Edits to an antibody Fv modelled against a DUF721 domain-containing protein

The target is a DUF721 domain-containing protein from Hydrogenophaga sp.

Target sequence: MAVPRTPGCFSLQEAVGAAPALAQLRERADASRRCLELVRPMLPPGLRQQVLAGPIGDGEWCLLVSHAAAAAKLRQLVPAMCDALHANGAQVSAIRIKVQTVGR

Starting Fv, numbered sequentially along each chain: VH: EVQLVESGGGLVQPGGSLRLSCAASGYISKGSGINWVRQAPGKGLEWVGWISTGSRRATYAADFKRRFTFSLDTSKSTAYLQMNSLRAEDTAVYYCAKPGTFDFSGKTTLEVWGQGTLVTVSS VL: DIQMTQSPSSLSASVGDRVTITCSASQDISSVLNWYQQKPGKAPKVLIYFASSLESGVPSRFSGSGSGTDFTLTISSLQPEDFATYYCQQGYIFPWTFGQGTKVEIK

In silico complex, binder last:
Amino acid sequence: MAVPRTPGCFSLQEAVGAAPALAQLRERADASRRCLELVRPMLPPGLRQQVLAGPIGDGEWCLLVSHAAAAAKLRQLVPAMCDALHANGAQVSAIRIKVQTVGR
Amino acid sequence: EVQLVESGGGLVQPGGSLRLSCAASGYISKGSGINWVRQAPGKGLEWVGWISTGSRRATYAADFKRRFTFSLDTSKSTAYLQMNSLRAEDTAVYYCAKPGTFDFSGKTTLEVWGQGTLVTVSS
Amino acid sequence: DIQMTQSPSSLSASVGDRVTITCSASQDISSVLNWYQQKPGKAPKVLIYFASSLESGVPSRFSGSGSGTDFTLTISSLQPEDFATYYCQQGYIFPWTFGQGTKVEIK
């Protein structure tokens, strides 16, 4: 399982433990994808293709972007994204925006 | 387990006002939001809007903007729907509803509903 | 606003029948589509969320499919307790909207 390393987000090692931990990892991945689908309509069209669903857990959701300019725009949308997630029952207290570093 | 109980429904004349309550058992201080949904007799479901329990921001469907106001009272763990300038077409059962827990299960629905309270707007 | 159109508005069926209800959105809602069951005098109860995910405690004879604009709720073998009104609801863009409902009646 290949997960990008992002400071301030979970590592794959923190999720691994036993067979129940693998099921939990799958659930977290599903939850993160659903969070992205819930906030996608708020994103400007050009930004939508620059974001990926990142790790989720302990009340934090990490949203990955390819460029710092996109991250800056995305940070302006965080309050609205939190509202959309909370309207759908997401127990997300913080959204972390991280620039994904390719090959690092 | 959170239970939602609506109250405050009744008969009111056109142009009148009424405040509905949604008792939410500690959910207001710990939850995410309260939605209001109504159903006219023999008709379908209509989303009225929602209020965030955290930010206290509210969103209303267009038909209810300006006449309806949501509020929260944390100390009483209660959400309120203030309805003003009531019309005959506002006659409906009013539900409050909350989403399920979206921890790692991925639920995105109105999972818990109250039993509803009937508002009748009639001369 | 996103309009949700259900078909049919009502249907009559017998116990054991396969029932299919469709829901069309006026624009793309991805998979953010929920299905509810409502019996007379009761609040709605969620059956399916995110188009195809079965709510806990809901019988496996219920299933959902679709994405984008066209969605389907299927009851594979209708049971006596399934006679109710069914609603779809999009949670993609505020204001959230419901379909007009589909009443499933005993034949």

None of these binders has been made or assayed; all structures and binding effects are computed predictions.

The first design places tyrosine in place of heavy-chain Phe104, a CDR-H3 residue resting against target Arg28, Ile56 and Gly57. Against the parent sequence, predicted binding is a tie, and the edit is not kept. The tyrosine only grazes target Glu27. Heavy-chain Thr101 reaches target Gln91, but contacts elsewhere with target Arg34, Glu37 and Leu38 lapse, perhaps cancelling any benefit.

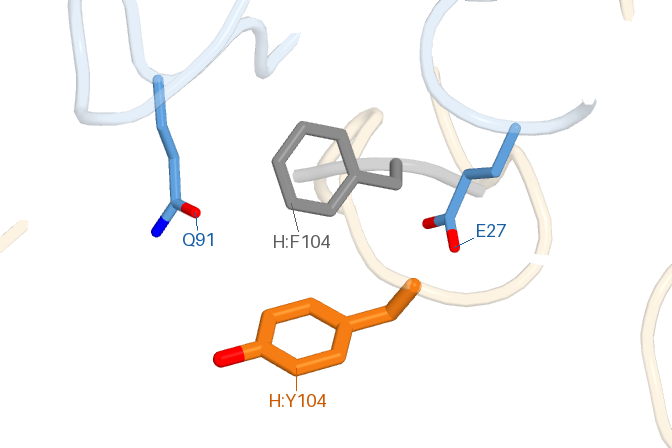
Tyrosine at heavy-chain 104 near target Glu27 and Gln91, with the old side chain gray, the new one orange and target residues blue. Each close-up shows one of several predicted models, with close polar atoms joined by dashes; the text follows the consensus of the predictions, so the two can differ.

The next design has histidine in place of light-chain Ser30, which hydrogen-bonds from CDR-L1 to target Glu37. The predictions indicate a large loss of affinity. No reliable complex emerges; the bulkier imidazole may not fit where a small hydroxyl meets the carboxylate.

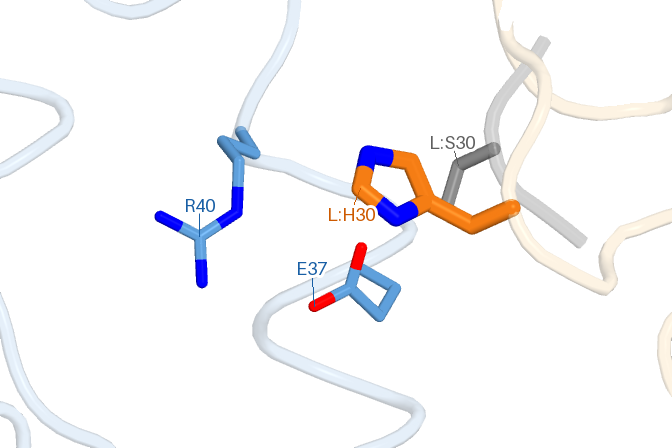
Histidine at light-chain 30, with target Glu37 and Arg40.

Methionine in place of heavy-chain Phe104 is paired with proline in place of heavy-chain Thr108. The phenylalanine touches target Arg28, Ile56 and Gly57, and the threonine target Leu38 and Asn88. If both are introduced, predicted binding is essentially unchanged, so the parent sequence stands. Methionine meets target Ile56 and Gly59, and proline keeps the threonine's partners. CDR-H3 gains backbone hydrogen bonding to target Asn88 but loses it at Gly89 and Arg34, apparently an even exchange.

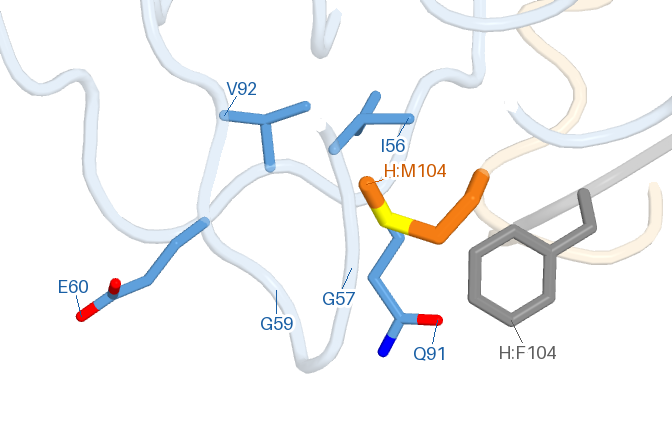
Methionine at heavy-chain 104, with target Ile56, Gly57 and Gly59.

Another design combines glutamine in place of light-chain Tyr49, a framework residue brushing target Arg34, with asparagine in place of light-chain Phe94, which covers target Ala87. Against the parent sequence, the predicted advantage lies heavily with the parent. The variant's placement is uncertain. Both edits exchange an aromatic ring for an amide and may remove useful packing, but their effects cannot be separated.

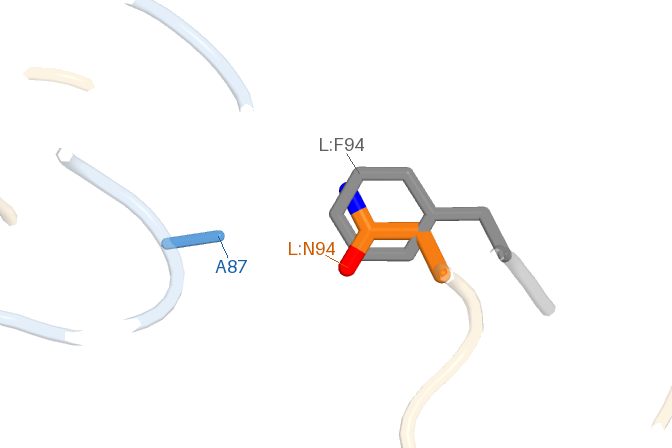
Asparagine at light-chain 94, with target Ala87.

Glutamate in place of light-chain Tyr49, alone, again alters the light contact with target Arg34. The computed result is a probable loss of affinity. No dependable pose is found, despite the potential for charge pairing. The ring may instead help support the neighbouring binder loops.

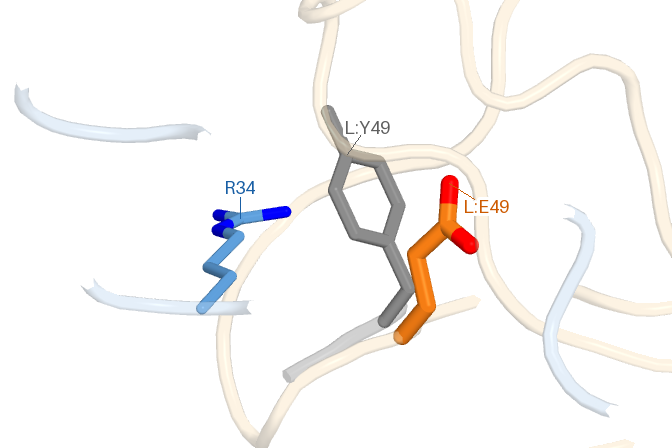
Glutamate at light-chain 49, with target Arg34.

Tyrosine in place of heavy-chain Ser52, which grazes target Asp83, accompanies tryptophan in place of heavy-chain Phe104, beside target Arg28, Ile56 and Gly57. With these edits, predicted binding is impaired. The complex is not reliably modelled. Either enlarged side chain could crowd the interface, and neither is examined alone.

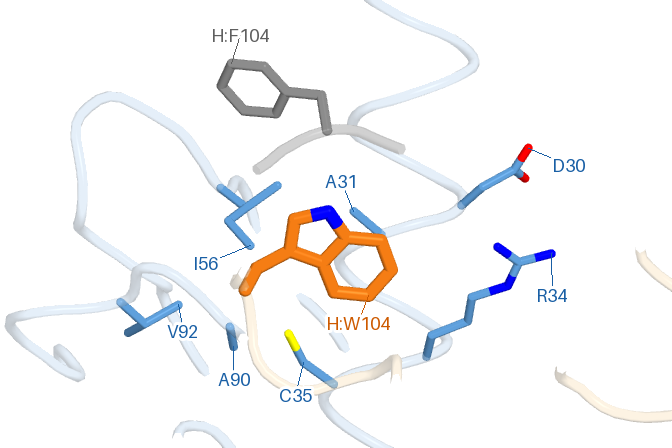
Tryptophan at heavy-chain 104, with target Ala31, Arg34, Cys35 and Ile56.

Tryptophan in place of heavy-chain Gly106 alters a CDR-H3 residue whose backbone hydrogen-bonds to target Arg34. Compared with this variant, the parent sequence has a large predicted advantage. No convincing pose results, suggesting that the loop needs glycine's flexibility or has no room for an indole.

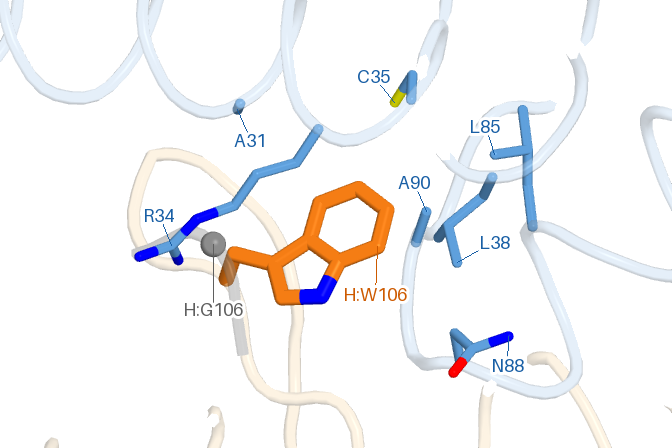
Tryptophan at heavy-chain 106, with target Arg34, Cys35 and Leu38.

Lysine in place of heavy-chain Gly31 adds a side chain to a CDR-H1 position with no persistent target contact. The predictions point to a large gain in affinity, and this becomes the parent sequence. The lysine lies along target His86, Gln91 and Ser93, hydrogen-bonding to Ser93 and, through its backbone, to Gln91. Heavy-chain Ser29 also bonds to target Gln91, while heavy-chain Ser32 and Trp50 largely release His86. The long, polar-tipped side chain probably helps by reaching previously unused surface.

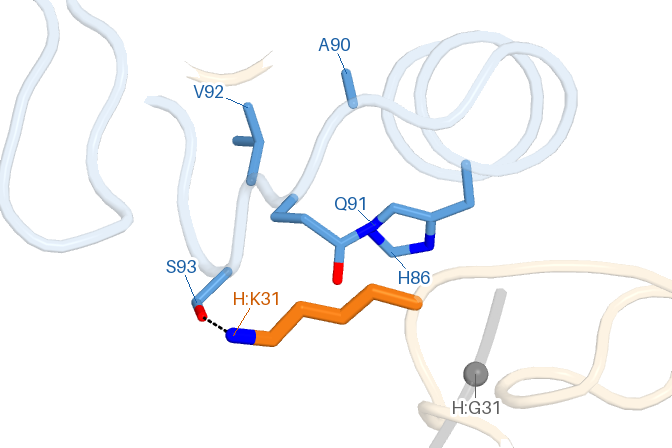
Lysine at heavy-chain 31, with target His86, Gln91 and Ser93.

Tyrosine in place of heavy-chain Phe104 now returns alongside Lys31, where the phenylalanine contacts target Arg28 and Gly57. If it is introduced here, predicted binding improves, and the edit is carried forward. Tyrosine stays against target Arg28, and heavy-chain Arg57 gains a hydrogen bond to the target Pro79 backbone, although heavy-chain Ser29 and Pro99 lose contacts. These changes do not clearly explain the gain; the earlier tie suggests that it depends on Lys31.

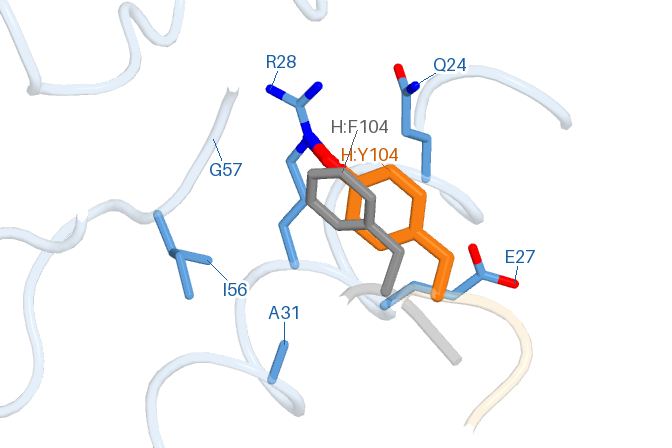
Tyrosine at heavy-chain 104, with target Glu27, Arg28 and Gly57.

Glycine in place of heavy-chain Ser32 comes with aspartate in place of heavy-chain Gly100. The serine skims target His86, and Gly100 skims target Gly89 and Gln91. The comparison of predicted binding strongly favors the parent sequence. The variant has no trustworthy pose. Removing one glycine and adding another could reshape both loops, though either edit might be responsible.

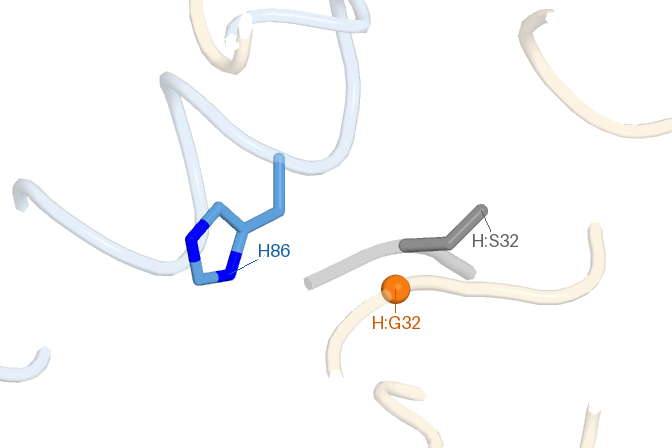
Glycine at heavy-chain 32, with target His86.

The following design has tyrosine in place of heavy-chain Pro99, which adjoins target Gly89, and valine in place of light-chain Phe50, which lies across target Arg34 and Leu38. The likely result, as computed, is a large drop in affinity. The Fv cannot be placed with confidence. Losing proline's constraint on CDR-H3, shortening the light-chain side chain, or both, may be the cause.

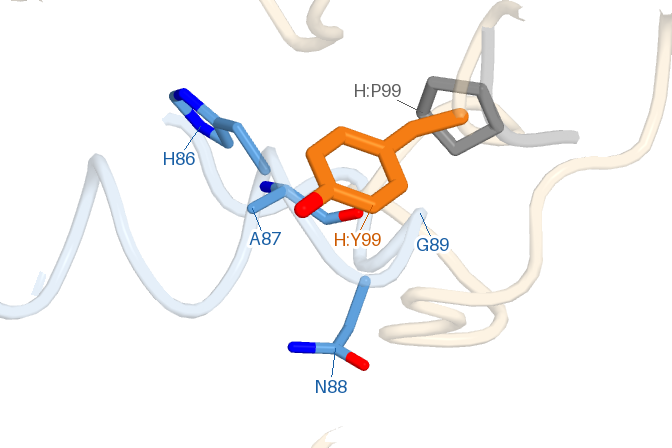
Tyrosine at heavy-chain 99, with target Ala87, Asn88 and Gly89.

Arginine in place of heavy-chain Leu110, which has no stable target contact, is combined with asparagine in place of light-chain Gly91, which just reaches target Leu38 and Asn88. With both introduced, predicted binding improves greatly, and both enter the parent sequence. The asparagine nestles against target Asn88, hydrogen-bonding through side chain and backbone, while the arginine makes no lasting contact. Heavy-chain Phe102 gains target Ala31 and Leu38, although hydrogen bonds to target Ser93 and Arg34 lapse. Amide pairing is a plausible explanation, but an indirect contribution from the arginine cannot be excluded.

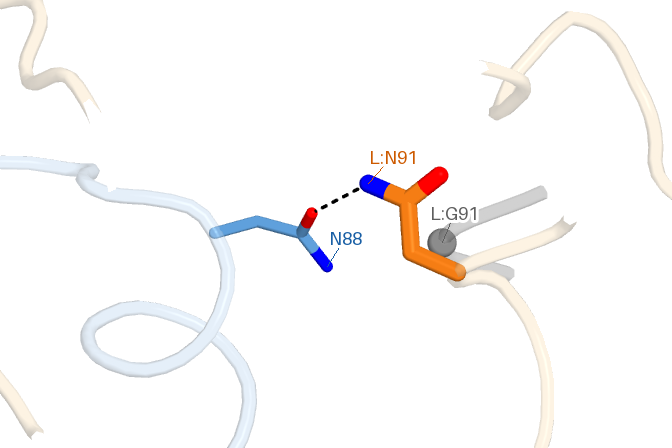
Asparagine at light-chain 91, with target Asn88.

Histidine in place of heavy-chain Arg57 alters a CDR-H2 residue that forms a salt bridge with target Asp83 and a hydrogen bond to the Pro79 backbone. Variant and parent sequence tie in predicted binding, and arginine stays. Histidine scarcely reaches target Asp83, but heavy-chain Ser52 now hydrogen-bonds to it, which may compensate.

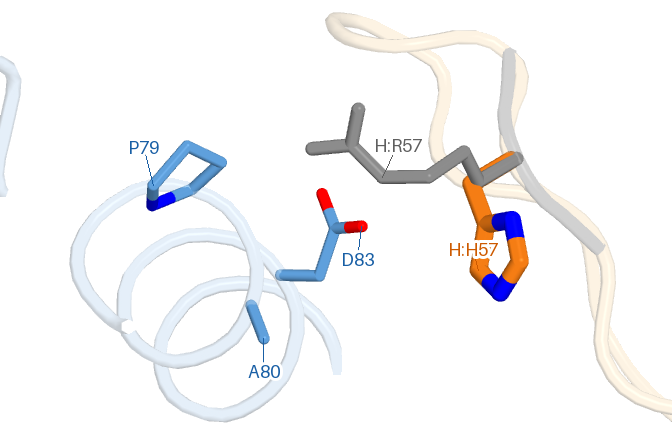
Histidine at heavy-chain 57, with target Pro79, Ala80 and Asp83.

Arginine in place of light-chain Phe50 puts a charge where the ring meets target Arg34 and Leu38. The predictions suggest no real difference in affinity, and the edit is set aside. The new arginine forms a salt bridge with target Glu37 but also lies against target Arg34, so attraction and repulsion may balance.

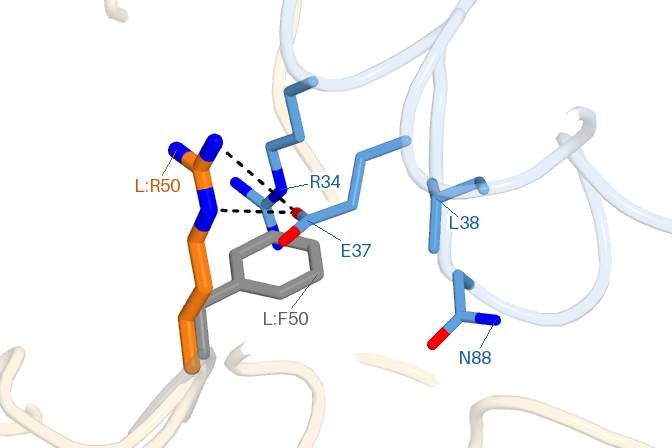
Arginine at light-chain 50, with target Arg34, Glu37 and Leu38.

Methionine in place of light-chain Phe50 replaces that same ring, over target Arg34 and Leu38, with a flexible chain. When it is introduced, predicted binding is about the same, and phenylalanine is retained. Methionine keeps target Arg34 but not Leu38, and light-chain Tyr49 moves against Arg34. A long side chain apparently suffices here.

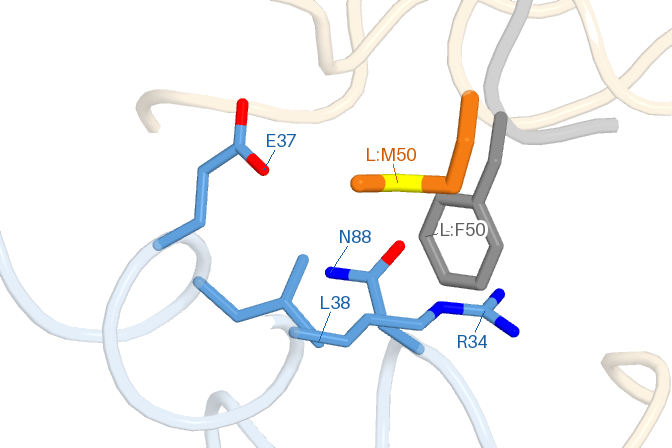
Methionine at light-chain 50, with target Arg34, Glu37 and Leu38.

The best design overall carries heavy-chain Lys31, Tyr104 and Arg110 and light-chain Asn91. It is predicted to bind far better than the starting Fv, with a confidently modelled interface.

Final sequence: VH: EVQLVESGGGLVQPGGSLRLSCAASGYISKKSGINWVRQAPGKGLEWVGWISTGSRRATYAADFKRRFTFSLDTSKSTAYLQMNSLRAEDTAVYYCAKPGTFDYSGKTTREVWGQGTLVTVSS VL: DIQMTQSPSSLSASVGDRVTITCSASQDISSVLNWYQQKPGKAPKVLIYFASSLESGVPSRFSGSGSGTDFTLTISSLQPEDFATYYCQQNYIFPWTFGQGTKVEIK

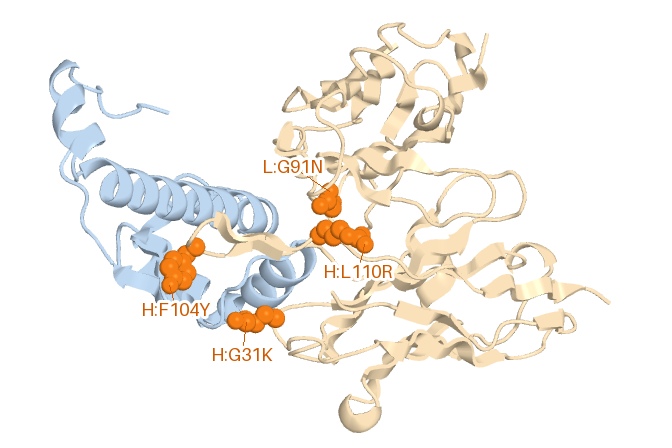
The final complex, with the target pale blue, the binder pale orange and the changed side chains as orange spheres.

For this target, the predictions favor a long polar side chain at heavy-chain 31, against target His86, Gln91 and Ser93, and an amide at light-chain 91, facing target Asn88 and examined only alongside heavy-chain Arg110. With Lys31 present, they favor tyrosine at heavy-chain 104, which in the final model lies over target Arg28, Ile56 and Gly57 and hydrogen-bonds to Asp58. Unedited aromatics supply further packing: heavy-chain Phe102 between the target's Ala31–Leu38 helical face and Gly89 loop, and heavy-chain Trp50 and light-chain Trp96 around target Ala87. Heavy-chain 57 and light-chain 50 tolerate some variation, so their salt bridges appear optional.

The predictions disfavor added bulk at light-chain Ser30, which bonds to target Glu37, and at heavy-chain Gly106, as well as polar replacements for light-chain Tyr49. Edits at heavy-chain 32, 52, 99 and 100 and light-chain 94 also warrant caution, though each lowers predicted binding only as part of a pair.